Interviewer: The target is the ribosome assembly cofactor RimP from Mycoplasmopsis felifaucium: MNWKTFLVDKFKEQIKDVKITNEFGAQCLDICVNTTDLSELDKLSVEINSFIDNSGKELNYDVVSIHSPGFDTDLNVDDLANYIDSDLEFKLIKNIDKKDFYIGKLVEVNSNIAKVKWNCKGQFRTVEIPFENIKKVSLYFKF

The starting binder is a nanobody: DVQLQASGGGSVQAGGSLRLSCVASQNISSFPLIGWYRQVPGSQRERVALIYLGGLIYAGSVEGRFTISRDNAKNSIYLQMNNLKPEDSAVYYCRANNPLSYWGQGTQVTVSS

Co-folded model of the target and the binder:
Amino acid sequence: MNWKTFLVDKFKEQIKDVKITNEFGAQCLDICVNTTDLSELDKLSVEINSFIDNSGKELNYDVVSIHSPGFDTDLNVDDLANYIDSDLEFKLIKNIDKKDFYIGKLVEVNSNIAKVKWNCKGQFRTVEIPFENIKKVSLYFKF
Amino acid sequence: DVQLQASGGGSVQAGGSLRLSCVASQNISSFPLIGWYRQVPGSQRERVALIYLGGLIYAGSVEGRFTISRDNAKNSIYLQMNNLKPEDSAVYYCRANNPLSYWGQGTQVTVSS
Repeated sequence: MNWKTFLVDKFKEQIKDVKITNEFGAQCLDICVNTTDLSELDKLSVEINSFIDNSGKELNYDVVSIHSPGFDTDLNVDDLANYIDSDLEFKLIKNIDKKDFYIGKLVEVNSNIAKVKWNCKGQFRTVEIPFENIKKVSLYFKF
Repeated sequence: DVQLQASGGGSVQAGGSLRLSCVASQNISSFPLIGWYRQVPGSQRERVALIYLGGLIYAGSVEGRFTISRDNAKNSIYLQMNNLKPEDSAVYYCRANNPLSYWGQGTQVTVSS
């Protein structure tokens, strides 16, 4: 199924682009719409979802994203406290325990240190990641 | 503290529709992460549909069938669930984060064949 052609044929200029990306730790159908207004984004998402549902066509992606141009999934490190209890992917500047990334639940932010509970081969462990060692951090959404 | 009250669950035959509502005790329109999760007994709670930094993020298994929306004047978020399948049966929880994670108490959805 060519989802780009299918969606663009229906929505024309309302859709800027449709891509397959690897974001949120998953294979993502990424739908970029041409509005920057959040109310119009919400309205258009209803129309897009209804169109997909009425088609009866099978969706073979783990995640679907519908967003405006300029949508950036990288979190501002200074805002990390807003994501306590969220699953995040941390890419590091300097390795911690020979790893350059950690995927896990943000359990605490204190004194510019993120405490992350992660699954180490079936056992949950905690790693402390200083803000200055965070190269990128984003929502991890793989199902 | 933010209190979240989820409602709108129920029993429906496959192919049916339900609309879930979550009312917050205060304005959550600026929260960076709000949305819906679900849990089947004995399994981990899974993400269904989120509003994340203004983008709409759906699990692929519900895309097209489920739509998240908001009414900021009523401090509410919604999940419109269409073309329901038995595998959608779960307790549905709403969530809002800023800075703490707040959860609704859940609403049961049961889809029979």

Where do they meet?

Designer: Numbering each chain sequentially, binder residues Leu56, Tyr58 and Gly60 pair their backbones with the target's Ile66, Val64 and Asp62, along a strand edge. The framework lies against a neighbouring helix, while CDR1 and CDR3 reach target residues Ala81 to Ser86. Every structure and change in binding here is computed, not measured.

Interviewer: Is the I57L, R95L variant predicted to strengthen or weaken binding?

Designer: Predicted to weaken it greatly. The binder's Ile57 rests on target Phe24 and Phe141, and its Arg95 hydrogen-bonds to target Ile84, Asp85 and Ser86. The variant has no reliable pose, so neither substitution can be singled out.

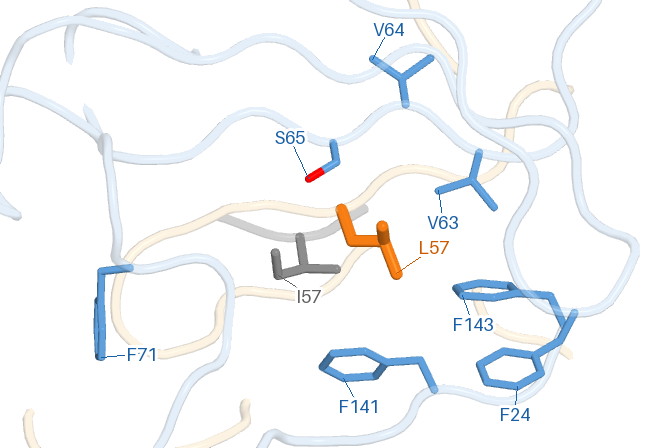
I57L near target Phe24 and Phe141, with the old side chain gray, the new one orange and target residues blue. Throughout, dashed lines are the polar contacts of just the one model drawn; the discussion ignores those that don't recur across predictions.

Interviewer: Tell me what P32L, L53D and A59T do to affinity.

Designer: They sharply lower predicted affinity. The binder's Pro32 sits against target Asn82 and Tyr83, while its Leu53 and Ala59 only graze the surface. No dependable pose emerges; a charge near target Phe71 and Asp72 may be unwelcome.

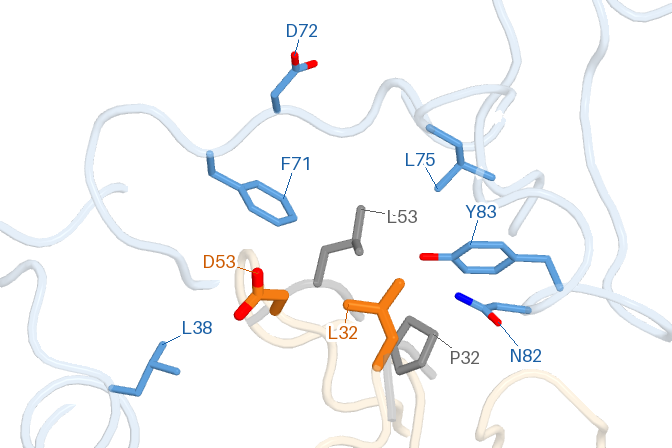
P32L and L53D laid onto the earlier pose, near target Phe71, Asp72 and Tyr83.

Interviewer: What happens if we go with P32N, G55N and L56N?

Designer: Modelled binding gets much weaker, and the placement becomes uncertain. The binder's Leu56 pairs with target Ile66, and consecutive asparagines may suit that strand poorly, though losing its Pro32 could also matter.

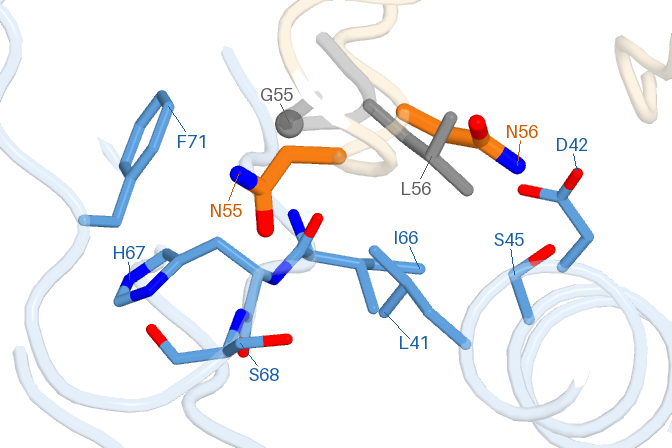
L56N and G55N laid onto the earlier pose, beside target Ile66 and His67.

Interviewer: Does Y58R strengthen or weaken binding?

Designer: It is predicted to weaken it severely. The binder's Tyr58 hydrogen-bonds to target Asn49 and pairs with Val64. Arginine gives no convincing pose, perhaps because a flexible, charged chain substitutes poorly for the ring.

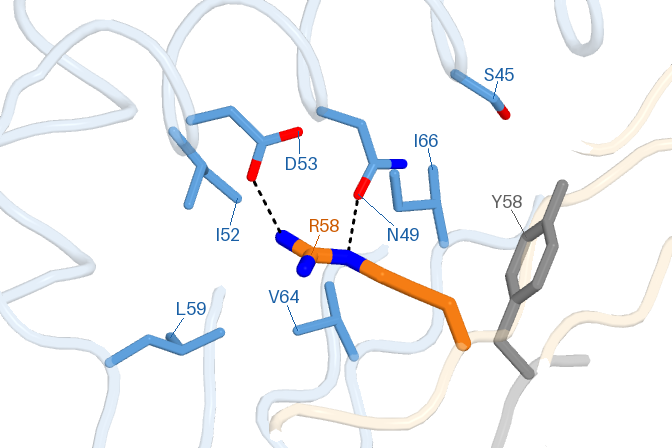
Y58R beside target Asn49 and Val64.

Interviewer: Tell me what Y52T does to affinity.

Designer: It lowers predicted affinity greatly. The binder's Tyr52 nestles among target Phe24, Thr73, Leu75, Tyr83 and Leu139. Threonine probably offers too little hydrophobic reach, although no trustworthy pose confirms that. The starting design remains the running best.

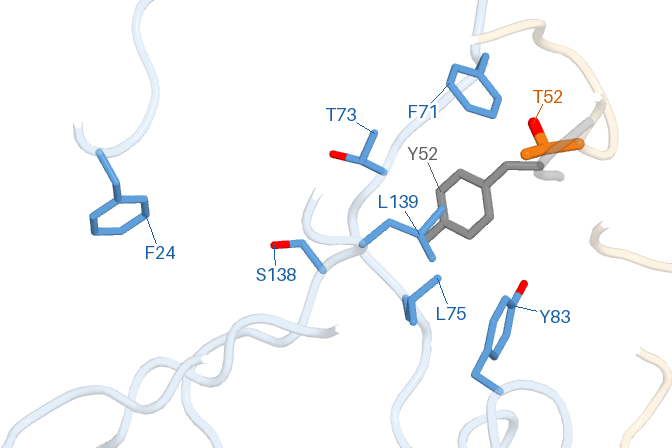
Y52T among target Phe24, Leu75, Tyr83 and Leu139.

Interviewer: What happens with P99Q and L100G?

Designer: Predicted binding improves, and both substitutions carry forward. Binder position 99 trades packing against target Ala81 for a backbone hydrogen bond to target Asn82. Its neighbour Gly100 brushes target Ala81, where leucine made no steady contact. A more flexible CDR3 may settle more easily.

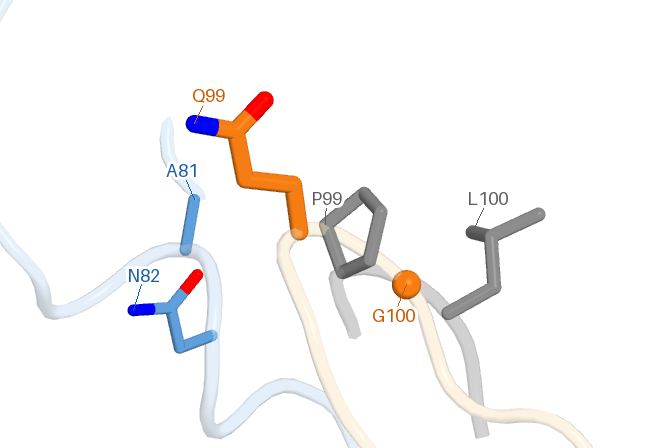
P99Q and L100G beside target Ala81 and Asn82.

Interviewer: Do Y52R, L56S and Y58F strengthen or weaken that running best?

Designer: They are predicted to weaken binding greatly, leaving no credible pose. The binder's Tyr52 lies in a hydrophobic patch, its Leu56 against target Leu41 and Ile66, and its Tyr58 bonds to Asn49. Polar replacements at the first two plausibly sacrifice packing.

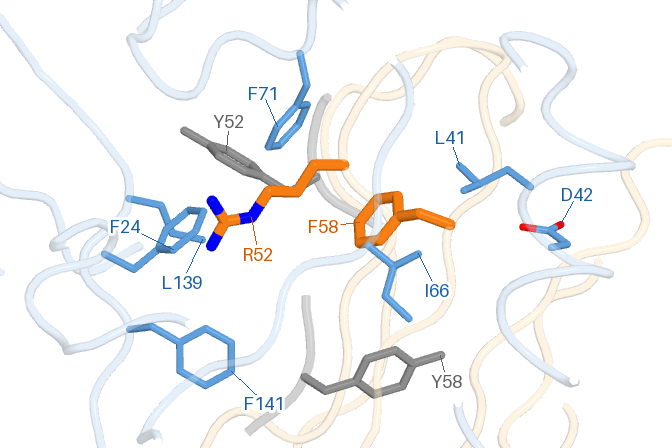
Y52R and Y58F laid onto the earlier pose, with target Phe24, Ile66 and Leu139.

Interviewer: Tell me what N97R does to affinity.

Designer: Computed affinity falls steeply. The binder's Asn97 hydrogen-bonds to the backbone of target Asn82 and Ile84, whereas arginine only skims Asp85 and Ser86. Contacts outside CDR3 also disappear, suggesting that the short amide helps seat the binder.

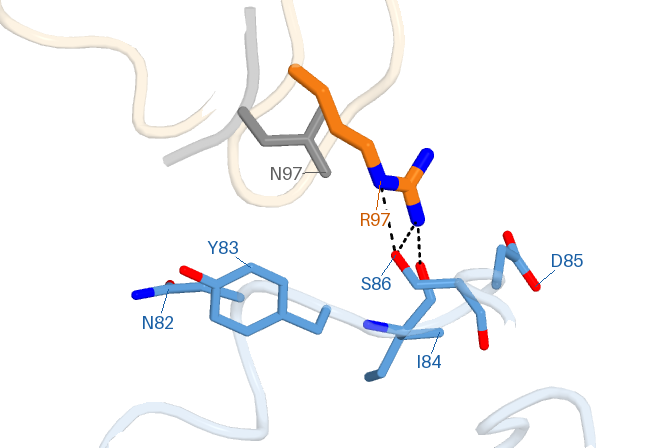
N97R near target Asn82, Ile84 and Asp85.

Interviewer: What happens if we go with Y52L, L56I and N98S?

Designer: Modelled binding improves, making this the running best. The binder's Leu52 settles on target Phe71, giving up tyrosine's broader contacts. Its Ile56 keeps the strand pairing and adds target Ser45, while its Ser98 stays peripheral. Binder Gly54 also gains a backbone bond with target Ser68. Longer pairing may explain the gain, but no substitution is isolated.

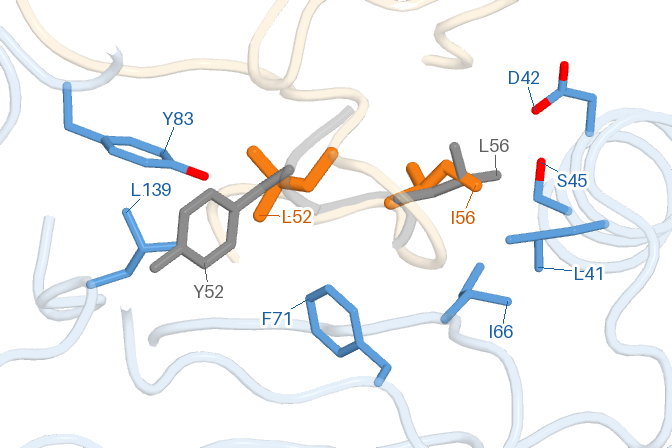
L56I and Y52L with target Leu41, Ser45 and Phe71.

Interviewer: Is I57W with R95L expected to strengthen or weaken binding?

Designer: Expected to weaken it. At binder position 57, tryptophan keeps target Phe141 but exchanges Ser65 and Phe71 for Val63. Leucine at 95 loses arginine's hydrogen bonds, and new contacts elsewhere in CDR3 apparently do not make up for the pair.

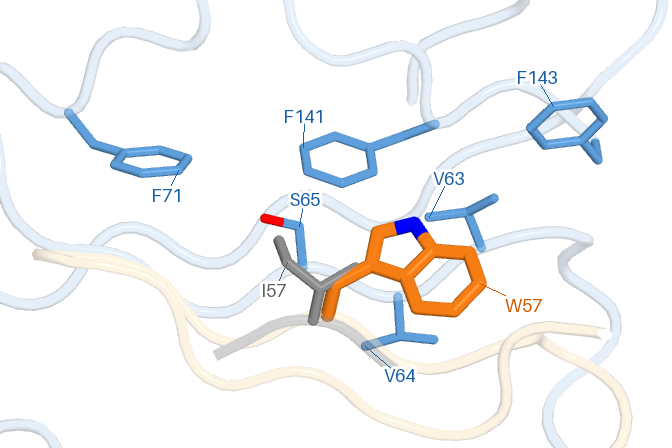
I57W among target Val63, Ser65, Phe71 and Phe141.

Interviewer: Tell me what L33P, G54Y and A59V do to affinity.

Designer: They lower predicted affinity substantially. All three positions keep their partners, and the tyrosine adds target Leu38. However, the binder's Pro32, Ile56 and Glu63 each lose packing, so the cost may lie in the overall fit.

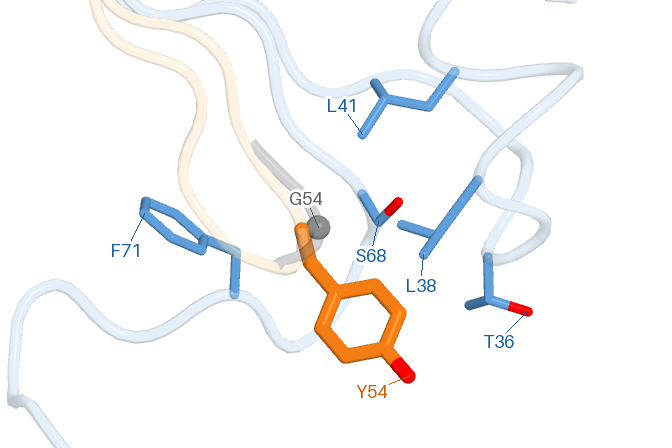
G54Y near target Leu38 and Ser68.

Interviewer: What happens with L52F and N97I?

Designer: Predicted binding gets much weaker. Phenylalanine keeps target Phe71 and adds Leu139. Isoleucine lies against target Asn82 and Tyr83 but cannot make asparagine's side-chain hydrogen bonds. The binder's Arg95 and Gln99 lose bonds too, suggesting that extra packing cannot replace this polar network.

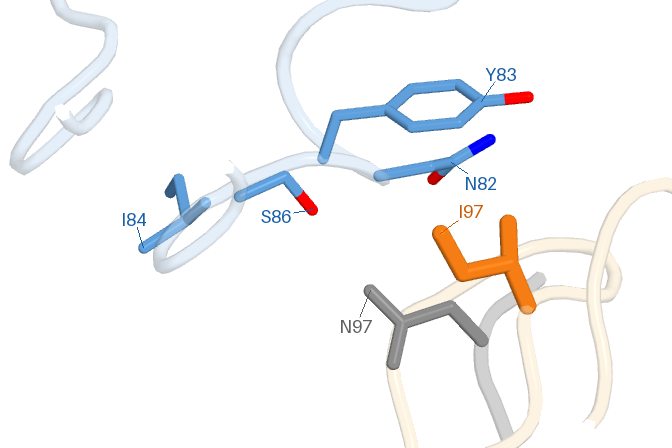
N97I beside target Asn82, Tyr83 and Ile84.

Interviewer: Do L52R, Y58R and R95L strengthen or weaken binding?

Designer: They are predicted to weaken it greatly. The binder's Arg52 gains hydrogen bonds to target Asp72 and Tyr83, but its Arg58 leaves target Asn49 and its Leu95 makes no steady contact. Framework contacts with target Asn49, Leu59 and Val64 also vanish.

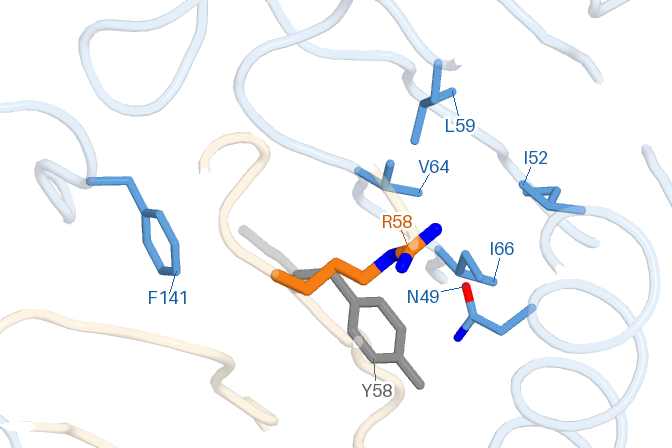
Y58R with target Asn49, Leu59 and Val64.

Interviewer: Tell me what G54Y and Y58F do to affinity.

Designer: Modelled affinity drops sharply. Tyrosine at binder position 54 again reaches target Leu38, and the binder's Ile56 again loses target Ser45, which hints at crowding. Phenylalanine still touches target Asn49 but has no hydroxyl to bond with it.

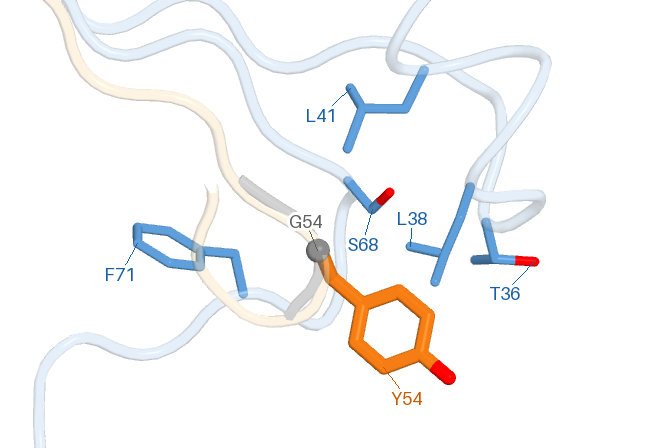
G54Y beside target Leu38, Leu41 and Ser68.

Interviewer: What happens if we go with Y58R and G100R?

Designer: Computed binding gets far weaker. The binder's Arg58 does hydrogen-bond to target Asn49, yet the framework again loses its hold on Asn49, Leu59 and Val64, so that bond alone seems insufficient. Binder Arg100 gives up glycine's light touch on target Ala81.

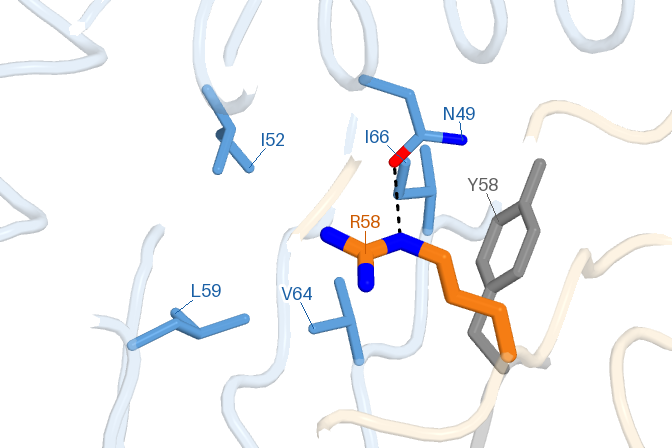
Y58R near target Asn49, Ile52 and Val64.

Interviewer: Is the Y58F, R95I, S98Y variant predicted to strengthen or weaken binding?

Designer: Predicted to weaken it. The binder's Phe58 rests against target Asn49 and Ile66 without tyrosine's side-chain hydrogen bond. Neither its Ile95 nor its Tyr98 holds a steady contact, and its Ile56 slips from target Leu41 and Ser45 to Asp42.

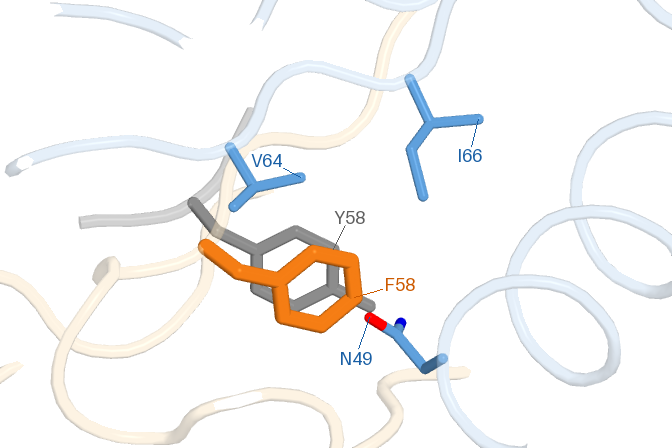
Y58F with target Asn49, Val64 and Ile66.

Interviewer: Tell me what R95H does to affinity.

Designer: It raises predicted affinity and joins the running best. Histidine only grazes target Ile84, surrendering arginine's bonds to Ile84, Asp85 and Ser86, so its own contacts do not explain the gain. The benefit may be indirect: binder Asn97 now presses against target Asn82, binder Ser101 against target Ile84, and binder Arg47 bonds to the backbone of target Phe141.

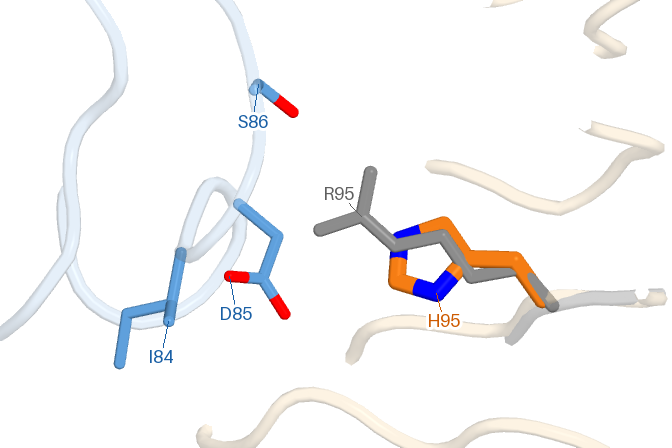
R95H beside target Ile84, Asp85 and Ser86.

Interviewer: What happens with G100D?

Designer: Predicted binding gets much weaker. In the running best, the binder's Gly100 shares a backbone hydrogen bond with target Ala81. Aspartate loses it, the pose shifts, and contacts with target Ser65, Phe124 and Phe141 are lost. The loop may need glycine's small size or backbone freedom.

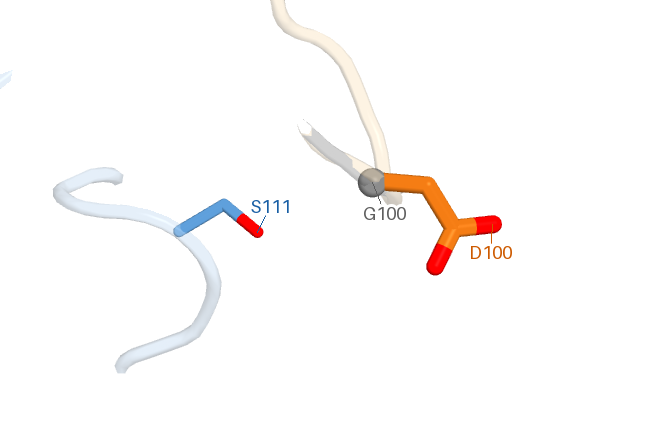
G100D with the old binder laid onto the new pose, near target Ser111.

Interviewer: Which design comes out best overall?

Designer: The one carrying Y52L, L56I, R95H, N98S, P99Q and L100G: DVQLQASGGGSVQAGGSLRLSCVASQNISSFPLIGWYRQVPGSQRERVALILLGGIIYAGSVEGRFTISRDNAKNSIYLQMNNLKPEDSAVYYCHANSQGSYWGQGTQVTVSS

It is predicted to bind far better than the start, with a confidently modelled interface.

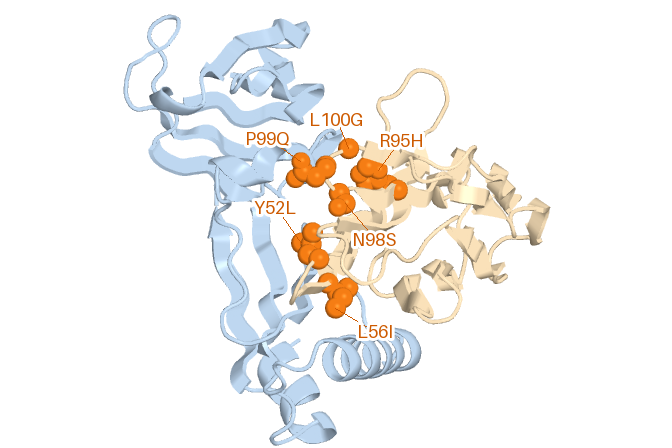
The final complex, target pale blue and binder pale orange, with side chains that differ from the start as orange spheres.

Interviewer: What does this target want from a binder?

Designer: The predictions favor backbone pairing from binder Gly54, Ile56, Tyr58 and Gly60 to target Ser68, Ile66, Val64 and Asp62. Around it, they favor aliphatic side chains at binder positions 52, 56 and 57, covering target Phe71, Leu41 and Phe141, and tyrosine at 58 against target Asn49. The framework's Thr67 and Arg70 add polar contacts to the helix, though no variant tests them.

In CDR3, they favor histidine over arginine at 95, a short amide at 97 to meet the target's backbone, and glutamine followed by glycine at 99 and 100.

They argue against threonine at binder position 52, arginine at 58 or 97, and aspartate at 100. Bulk at 54 or 57 and phenylalanine at 58 also look unfavorable, although those appear only alongside other substitutions. Added contacts at one position are a poor guide when the rest of the interface loosens.